# Changing a minibinder against a DUF234 domain-containing protein

The target is a DUF234 domain-containing protein from Gammaproteobacteria.

Target: MEGHSLEALVGQLYEERSRLSVGDFPLSERILGYWDRANVEIDLVAINEDEQRIRFGSCKRNPEKLPGSVTALREGAERFLSLHTRFVTWQQEHVAIAPSIPKHVREALRDKGVIAQSLTDLVEGL

Starting binder: MLTEEEKKALLAIFLAKQTRGFSRKERRKLKRLMREYGLFEAFAKGELTEEEIKEFVEAFKKA

Predicted complex (target, then binder):
Amino acid sequence: MEGHSLEALVGQLYEERSRLSVGDFPLSERILGYWDRANVEIDLVAINEDEQRIRFGSCKRNPEKLPGSVTALREGAERFLSLHTRFVTWQQEHVAIAPSIPKHVREALRDKGVIAQSLTDLVEGL
Amino acid sequence: MLTEEEKKALLAIFLAKQTRGFSRKERRKLKRLMREYGLFEAFAKGELTEEEIKEFVEAFKKA
């Protein structure tokens, strides 16, 4: 097992989950890692054409950093949408991802309207 | 250094790829056998390699 970043693991999990019809986000396309000249970083952009859904994800190894990352994630998503305007009318979702996510972090993310996914959550059913 | 959670995710991805073409029943049976032999935990602890898991899957295909 070589060269895996957390972002790469998550992207591969989303692909395999979609292929096996596991979870809540069938993929038509995935963008792993988005960066632009304004230093906007989004670790995952997941796209479902049939349902017109787009999901923006932030990955942190330390789950305590996830609630603080929400503002940057939402701002990055807005910039992405300004450059990719066909998605503006779609259902927009935000997800925060870490290897493990304790209850207090899950609650903080829920209060911010952000989906929480641990690696345990993402491997479930595979 | 990968955590146990990360190692389990890597194994899940690897198995999904190695079992492409398996029926749902075959995938379920393989996973049951791997649980019975403790292979998920052994892999997470670094006691098994991807190559050893691949060999197990190949033996399962031939059984």

All structures and binding outcomes here come from computation, not from measurement.

## E5D/R27E/E50R

The starting binder served as the first template, the design against which variants were compared. Its E5 rested on target L119, R27 lay against target L20, and E50 grazed target M1.

The variant was predicted to impair binding severely. D5 only skimmed the target around L119, and neither E27 nor R50 held a contact. Shortening one side chain and reversing two charges may each have contributed.

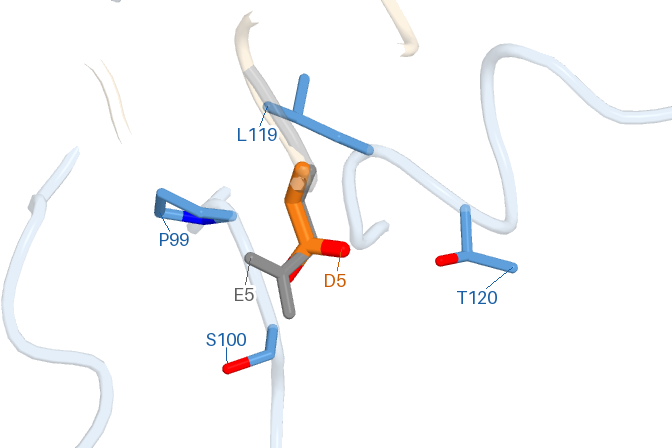
E5D near target P99, S100, L119 and T120, with the old side chain gray, the new one orange and target residues blue. Each close-up shows one of several predicted models, with close polar atoms joined by dashes; the discussion ignores those that don't recur across predictions.

## A9L/L10Y/E50Y

Binder A9 sat on target L119, and L10 lay against target M1, H4 and L9. Binder E50 brushed target M1.

Predicted binding was greatly impaired, with no reliable placement of the binder. Enlarging two neighboring contact residues may have crowded the first helix away from the target.

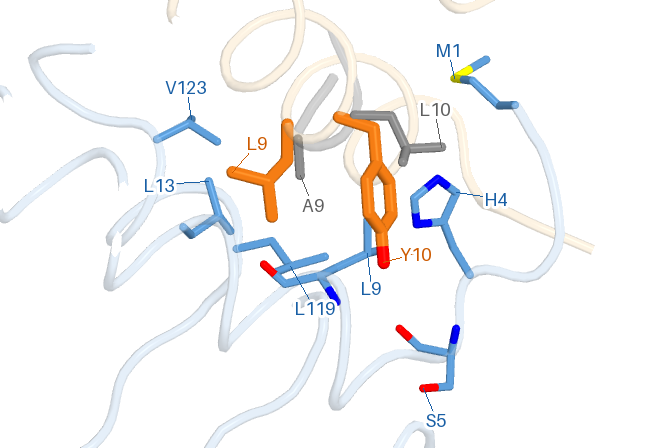
A9L and L10Y, overlaid on the template's pose, near target M1, H4, L9 and L119.

## A12L/K17T/R27M

In the template, A12 met target V123 and L126, K17 lightly touched target Q12, E16 and R19, and R27 contacted target L20.

These changes were predicted to impair binding sharply, and the complex became uncertain. Leucine suits a hydrophobic patch chemically but may have been too large here. The variant also gave up two positive charges.

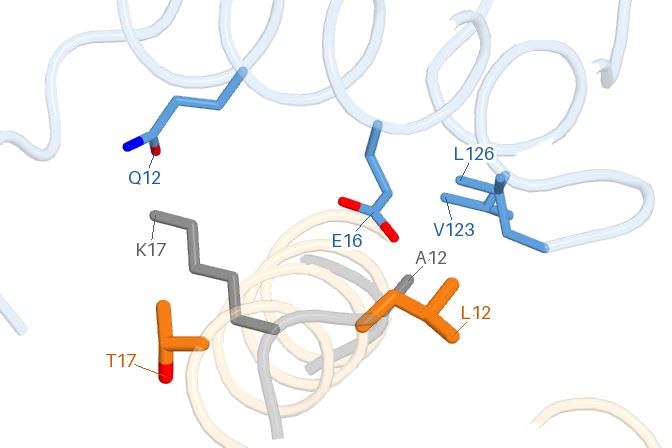
A12L and K17T beside target Q12, E16, V123 and L126.

## L10I/I13V/K17R

Binder L10 touched target M1, H4 and L9, while I13 lay across target L9, Q12 and L13. Binder K17 made only glancing contact around target E16.

This combination was predicted to improve binding and became the template. I10 kept target L9, V13 kept target Q12 and L13, and R17 formed a salt bridge with target E16. Binder E6 exchanged target L9 for P99, and binder E5 left target L119. Arginine's reach and a closer fit of the compact hydrophobic residues are both plausible reasons.

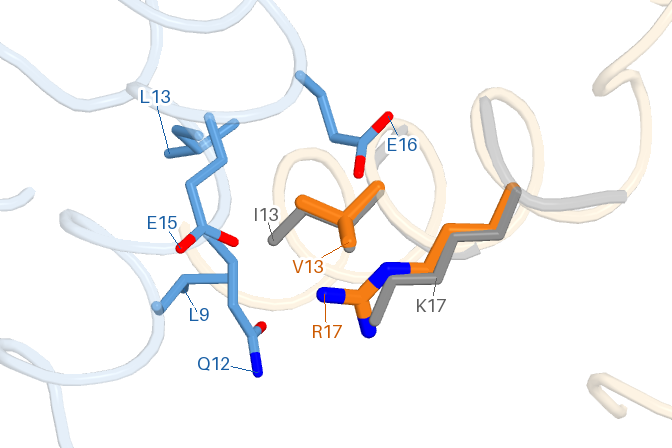
I13V and K17R with target L9, Q12, L13, E15 and E16.

## E5Q/E6R/A9R

Binder E5 now lay on target P99. Its neighbor E6 formed a salt bridge with target R61 and touched target P99 and L119, while binder A9 nestled against target L9 and L119.

A large impairment of binding was predicted, without a dependable pose. R6 would bring a positive charge toward target R61, and R9 would push a long, charged side chain between leucines.

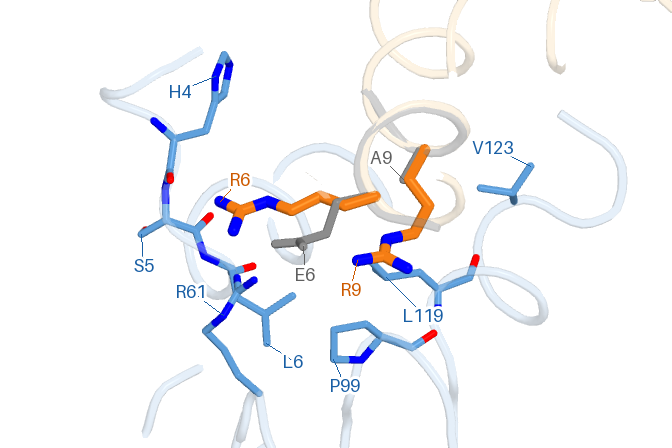
A9R and E6R, overlaid on the template's pose, near target L6, R61, P99 and L119.

## E6M/I10V/A16S

Binder E6 paired with target R61, and I10 touched target L9. Binder A16 rested on target E16, with a backbone hydrogen bond to target R19.

Predicted binding was essentially unchanged, so the template stayed. M6 lay against target L6, R61, P99 and L119, and V10 retained target L9. S16 added hydrogen bonds to target E16 and R19, and binder M1 gained a backbone hydrogen bond to target R61. These gains may have offset the missing salt bridge.

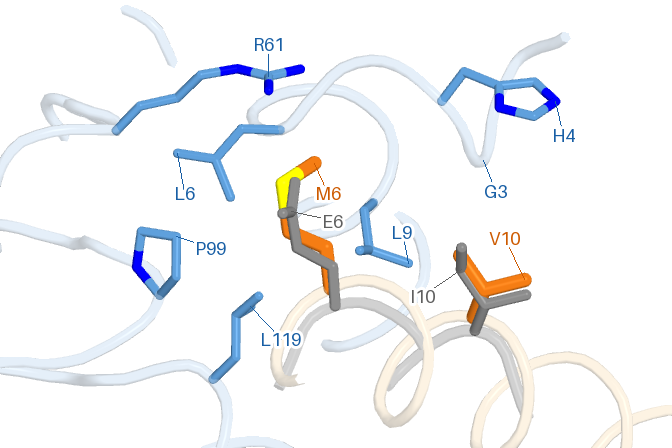
E6M and I10V among target L6, L9, R61, P99 and L119.

## E6M/K8H/R20S

Here the salt-bridging E6 changed together with K8, which grazed target V123, and R20, a binder loop residue lying against the like-charged target R19.

The variant was predicted to leave binding about the same and was not kept. M6 contacted target L6, L9, R61 and L119, H8 had no lasting contact, and S20 scarcely reached target R19. Binder E5 regained target L119, and R17 settled against target E16. Again, methionine's nonpolar contacts seemed able to replace the charge pair.

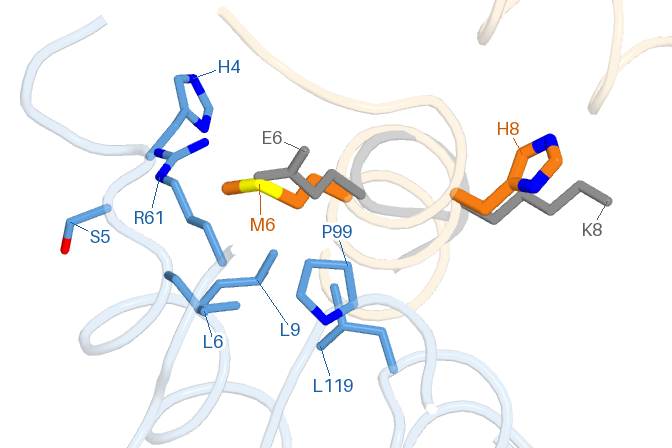
E6M and K8H, shown with target L6, L9, R61 and L119.

## K8H/V13D/K31R

Binder K8 skimmed target V123, and V13 sat against target Q12 and L13. Binder K31 touched target L126 and hydrogen-bonded to its backbone.

Binding was predicted to be heavily impaired, and no trustworthy complex emerged. Since H8 had been tolerated before, suspicion fell mainly on D13, which would partly bury a charge beside a leucine, although R31 was not cleared.

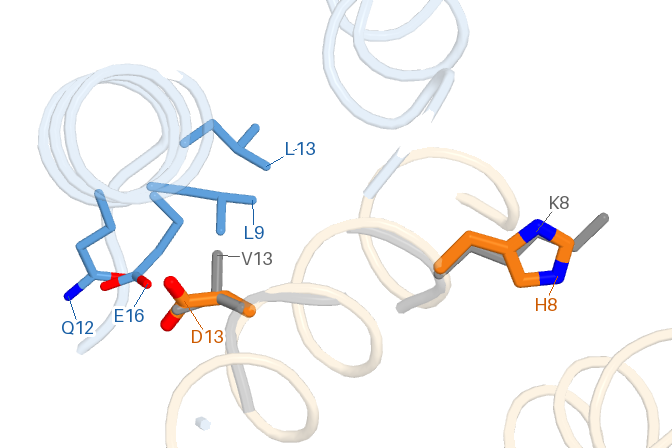
V13D and K8H, overlaid on the template's pose, with target L9, Q12, L13 and E16.

## E5N/E6R/A16Y

The template's E5 touched target P99, E6 paired with target R61, and A16 sat close to target E16 and R19.

The prediction was for greatly impaired binding, with the binder's position unresolved. Repulsion between R6 and target R61 was again a candidate, as was a tyrosine ring where only alanine and serine had fitted.

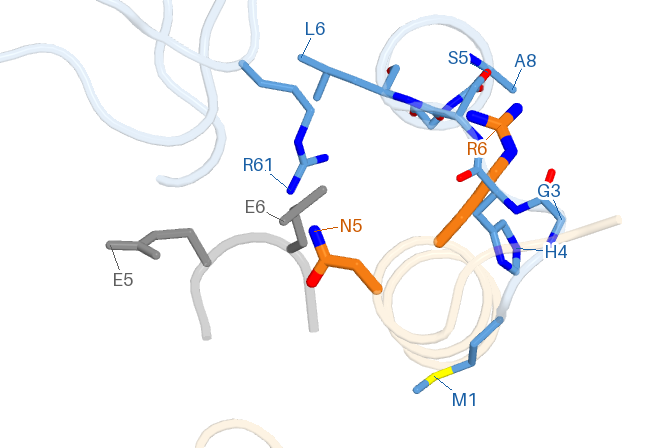
E5N and E6R, overlaid on the template's pose, near target H4, L6, L9 and R61.

## M1Q/A16S/R17K

Binder M1 brushed target R61, A16 contacted target E16 and R19, and R17 made its salt bridge to target E16.

No appreciable change in binding was predicted, and the template stood. Q1 held no contact, while K17 touched target E16 without the salt bridge. S16 again hydrogen-bonded to target E16 and R19, perhaps compensating.

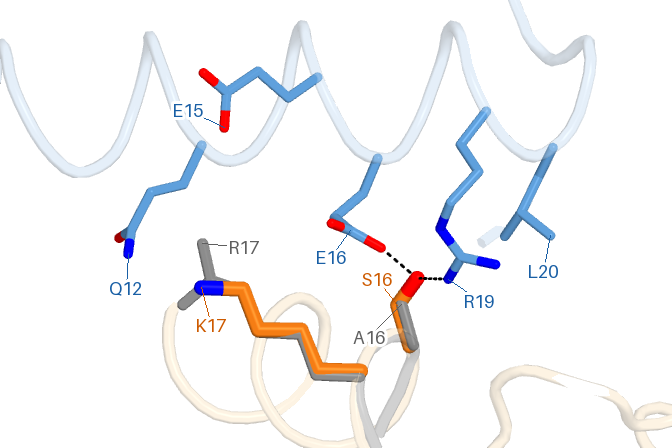
A16S and R17K with target Q12, E15, E16, R19 and L20.

## E6Y/A9F/K31A

Binder E6 and A9 shared target L119, with E6 also paired to target R61. Binder K31 held the target's last residue, L126.

Together the changes were predicted to impair binding badly, leaving no credible pose. Two aromatic rings may have overfilled the space beside target L119, and alanine could not supply lysine's side-chain hydrogen bond.

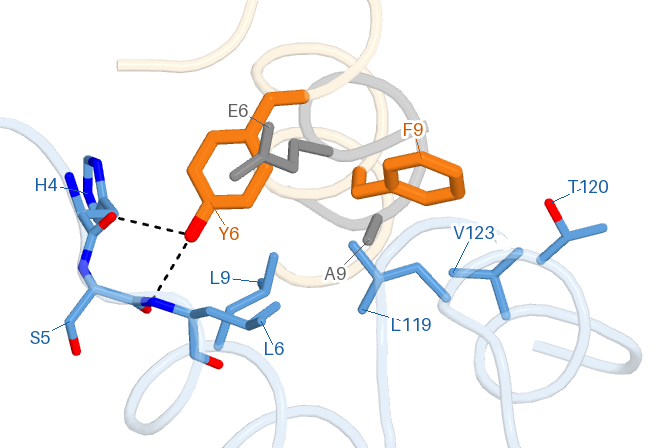
E6Y and A9F near target L6, L9, L119 and V123.

## E5Y/I10A/R20Y

Binder E5, I10 and R20 lay against target P99, L9 and R19, respectively.

This variant was predicted to impair binding. Y5 covered target P99 and S100, Y20 stayed on target R19, and binder E6 picked up target L9. A10, however, hardly reached that leucine, suggesting that the position needed more hydrophobic bulk than a methyl group.

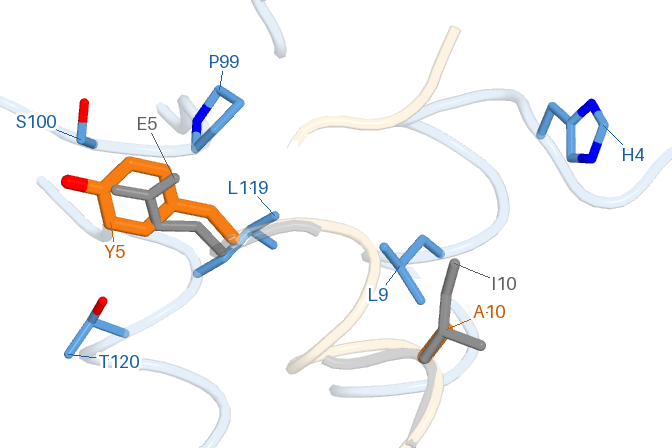
E5Y and I10A with target L9, P99, S100 and L119.

## E6Q/R20Q/R27L

In the template, E6 paired with target R61, R20 lay beside target R19, and R27 touched target L20.

Predicted binding was strongly impaired. Q6 kept target P99 and L119 but lost R61, Q20 remained on target R19, and L27 had no stable contact. Glutamine may have surrendered the salt bridge without methionine's nonpolar compensation, though losing R27 could also have mattered.

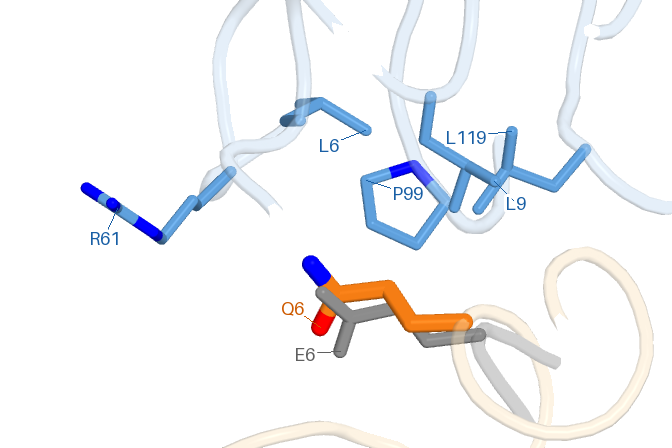
E6Q among target L6, L9, R61, P99 and L119.

## E5A/E6K/R27K

These changes replaced binder E5 on target P99, E6 opposite target R61, and R27 on target L20.

They were predicted to impair binding severely, and the binder could not be placed with confidence. Lysine, like arginine, would put a positive charge near target R61, a likely but unisolated cause.

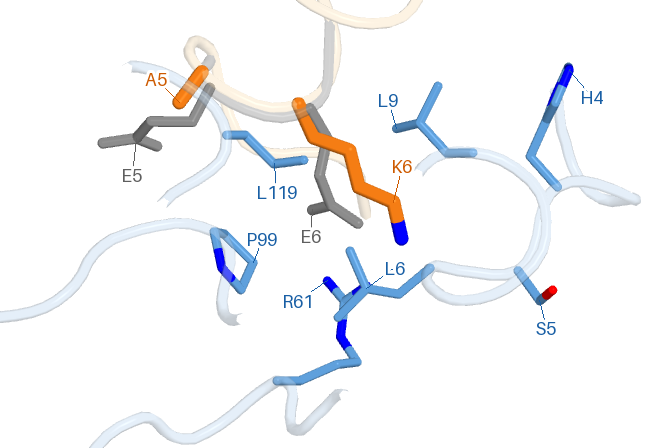
E6K and E5A, overlaid on the template's pose, near target R61, P99 and L119.

## E6T/K8W/V13A

Binder E6 met target R61, P99 and L119, K8 grazed target V123, and V13 rested on target Q12 and L13.

The variant was predicted to impair binding greatly, and it adopted a different pose. Only faint contacts remained at these positions: T6 with target Q12, W8 with target E2, and A13 with target M1, L9, P99 and L119. Shortening two central side chains may have removed what held the helix in register.

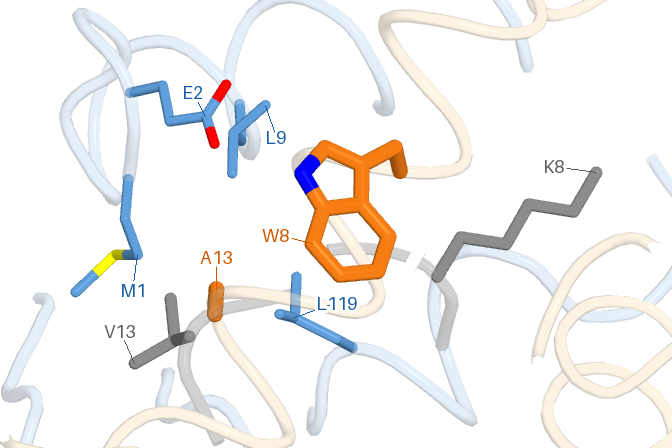
V13A and K8W, with the template overlaid on the new pose, near target M1, E2, L9 and L119.

## F14Y/R20K/T49S

Neither F14, in the binder's first helix, nor T49, in a loop, had a persistent target contact. Binder R20 lay against target R19.

An improvement in binding was predicted, and the variant became the template. Y14 reached target M1, K20 remained beside the like-charged target R19, and S49 made no lasting contact. The tyrosine's new contact may have helped, but it was not tested alone.

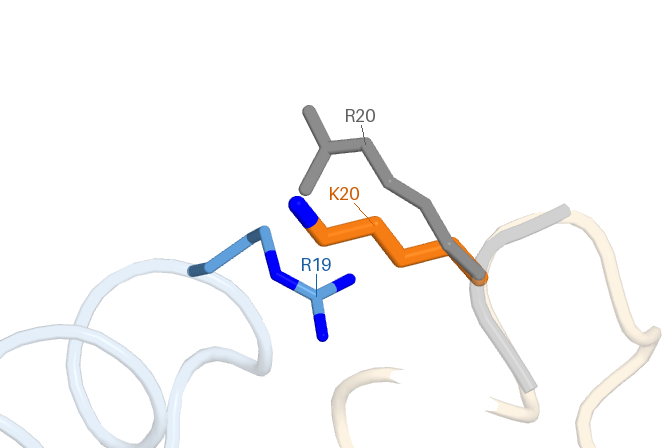
R20K beside target R19.

## The final design

The best design carried L10I/I13V/F14Y/K17R/R20K/T49S. It was predicted to improve binding greatly over the start, with a confidently modelled interface.

Final binder: MLTEEEKKAILAVYLARQTKGFSRKERRKLKRLMREYGLFEAFAKGELSEEEIKEFVEAFKKA

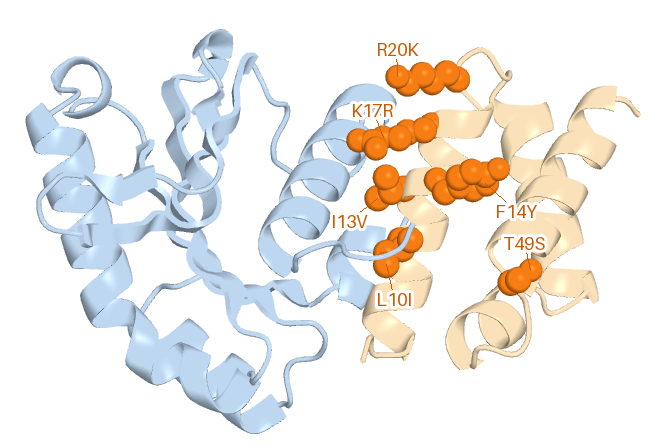
The final complex, with the target pale blue, the binder pale orange and side chains that differ from the start as orange spheres.

## What this target wants

Because changes always came in groups, these preferences are inferences. The predictions favor a first helix with small or compact side chains facing the target: alanine at 9 and 12 against target L119 and V123, isoleucine or valine at 10 against target L9, and valine at 13 against target Q12 and L13.

Around that core, they favor glutamate or methionine at binder position 6 by target R61, alanine or serine at 16, and arginine at 17, which paired with target E15 and E16 in the final model. Lysine at 17 was tolerated. Binder Y14, F43 and E50 covered target M1, while K31 held target L126.

The predictions argue against positive charge at binder position 6, bulk at 9, 12 or 16, alanine at 10 or 13, and aspartate at 13. Every variant replacing R27 or K31 also fared poorly, so both are safer kept, although each such variant carried other suspect changes.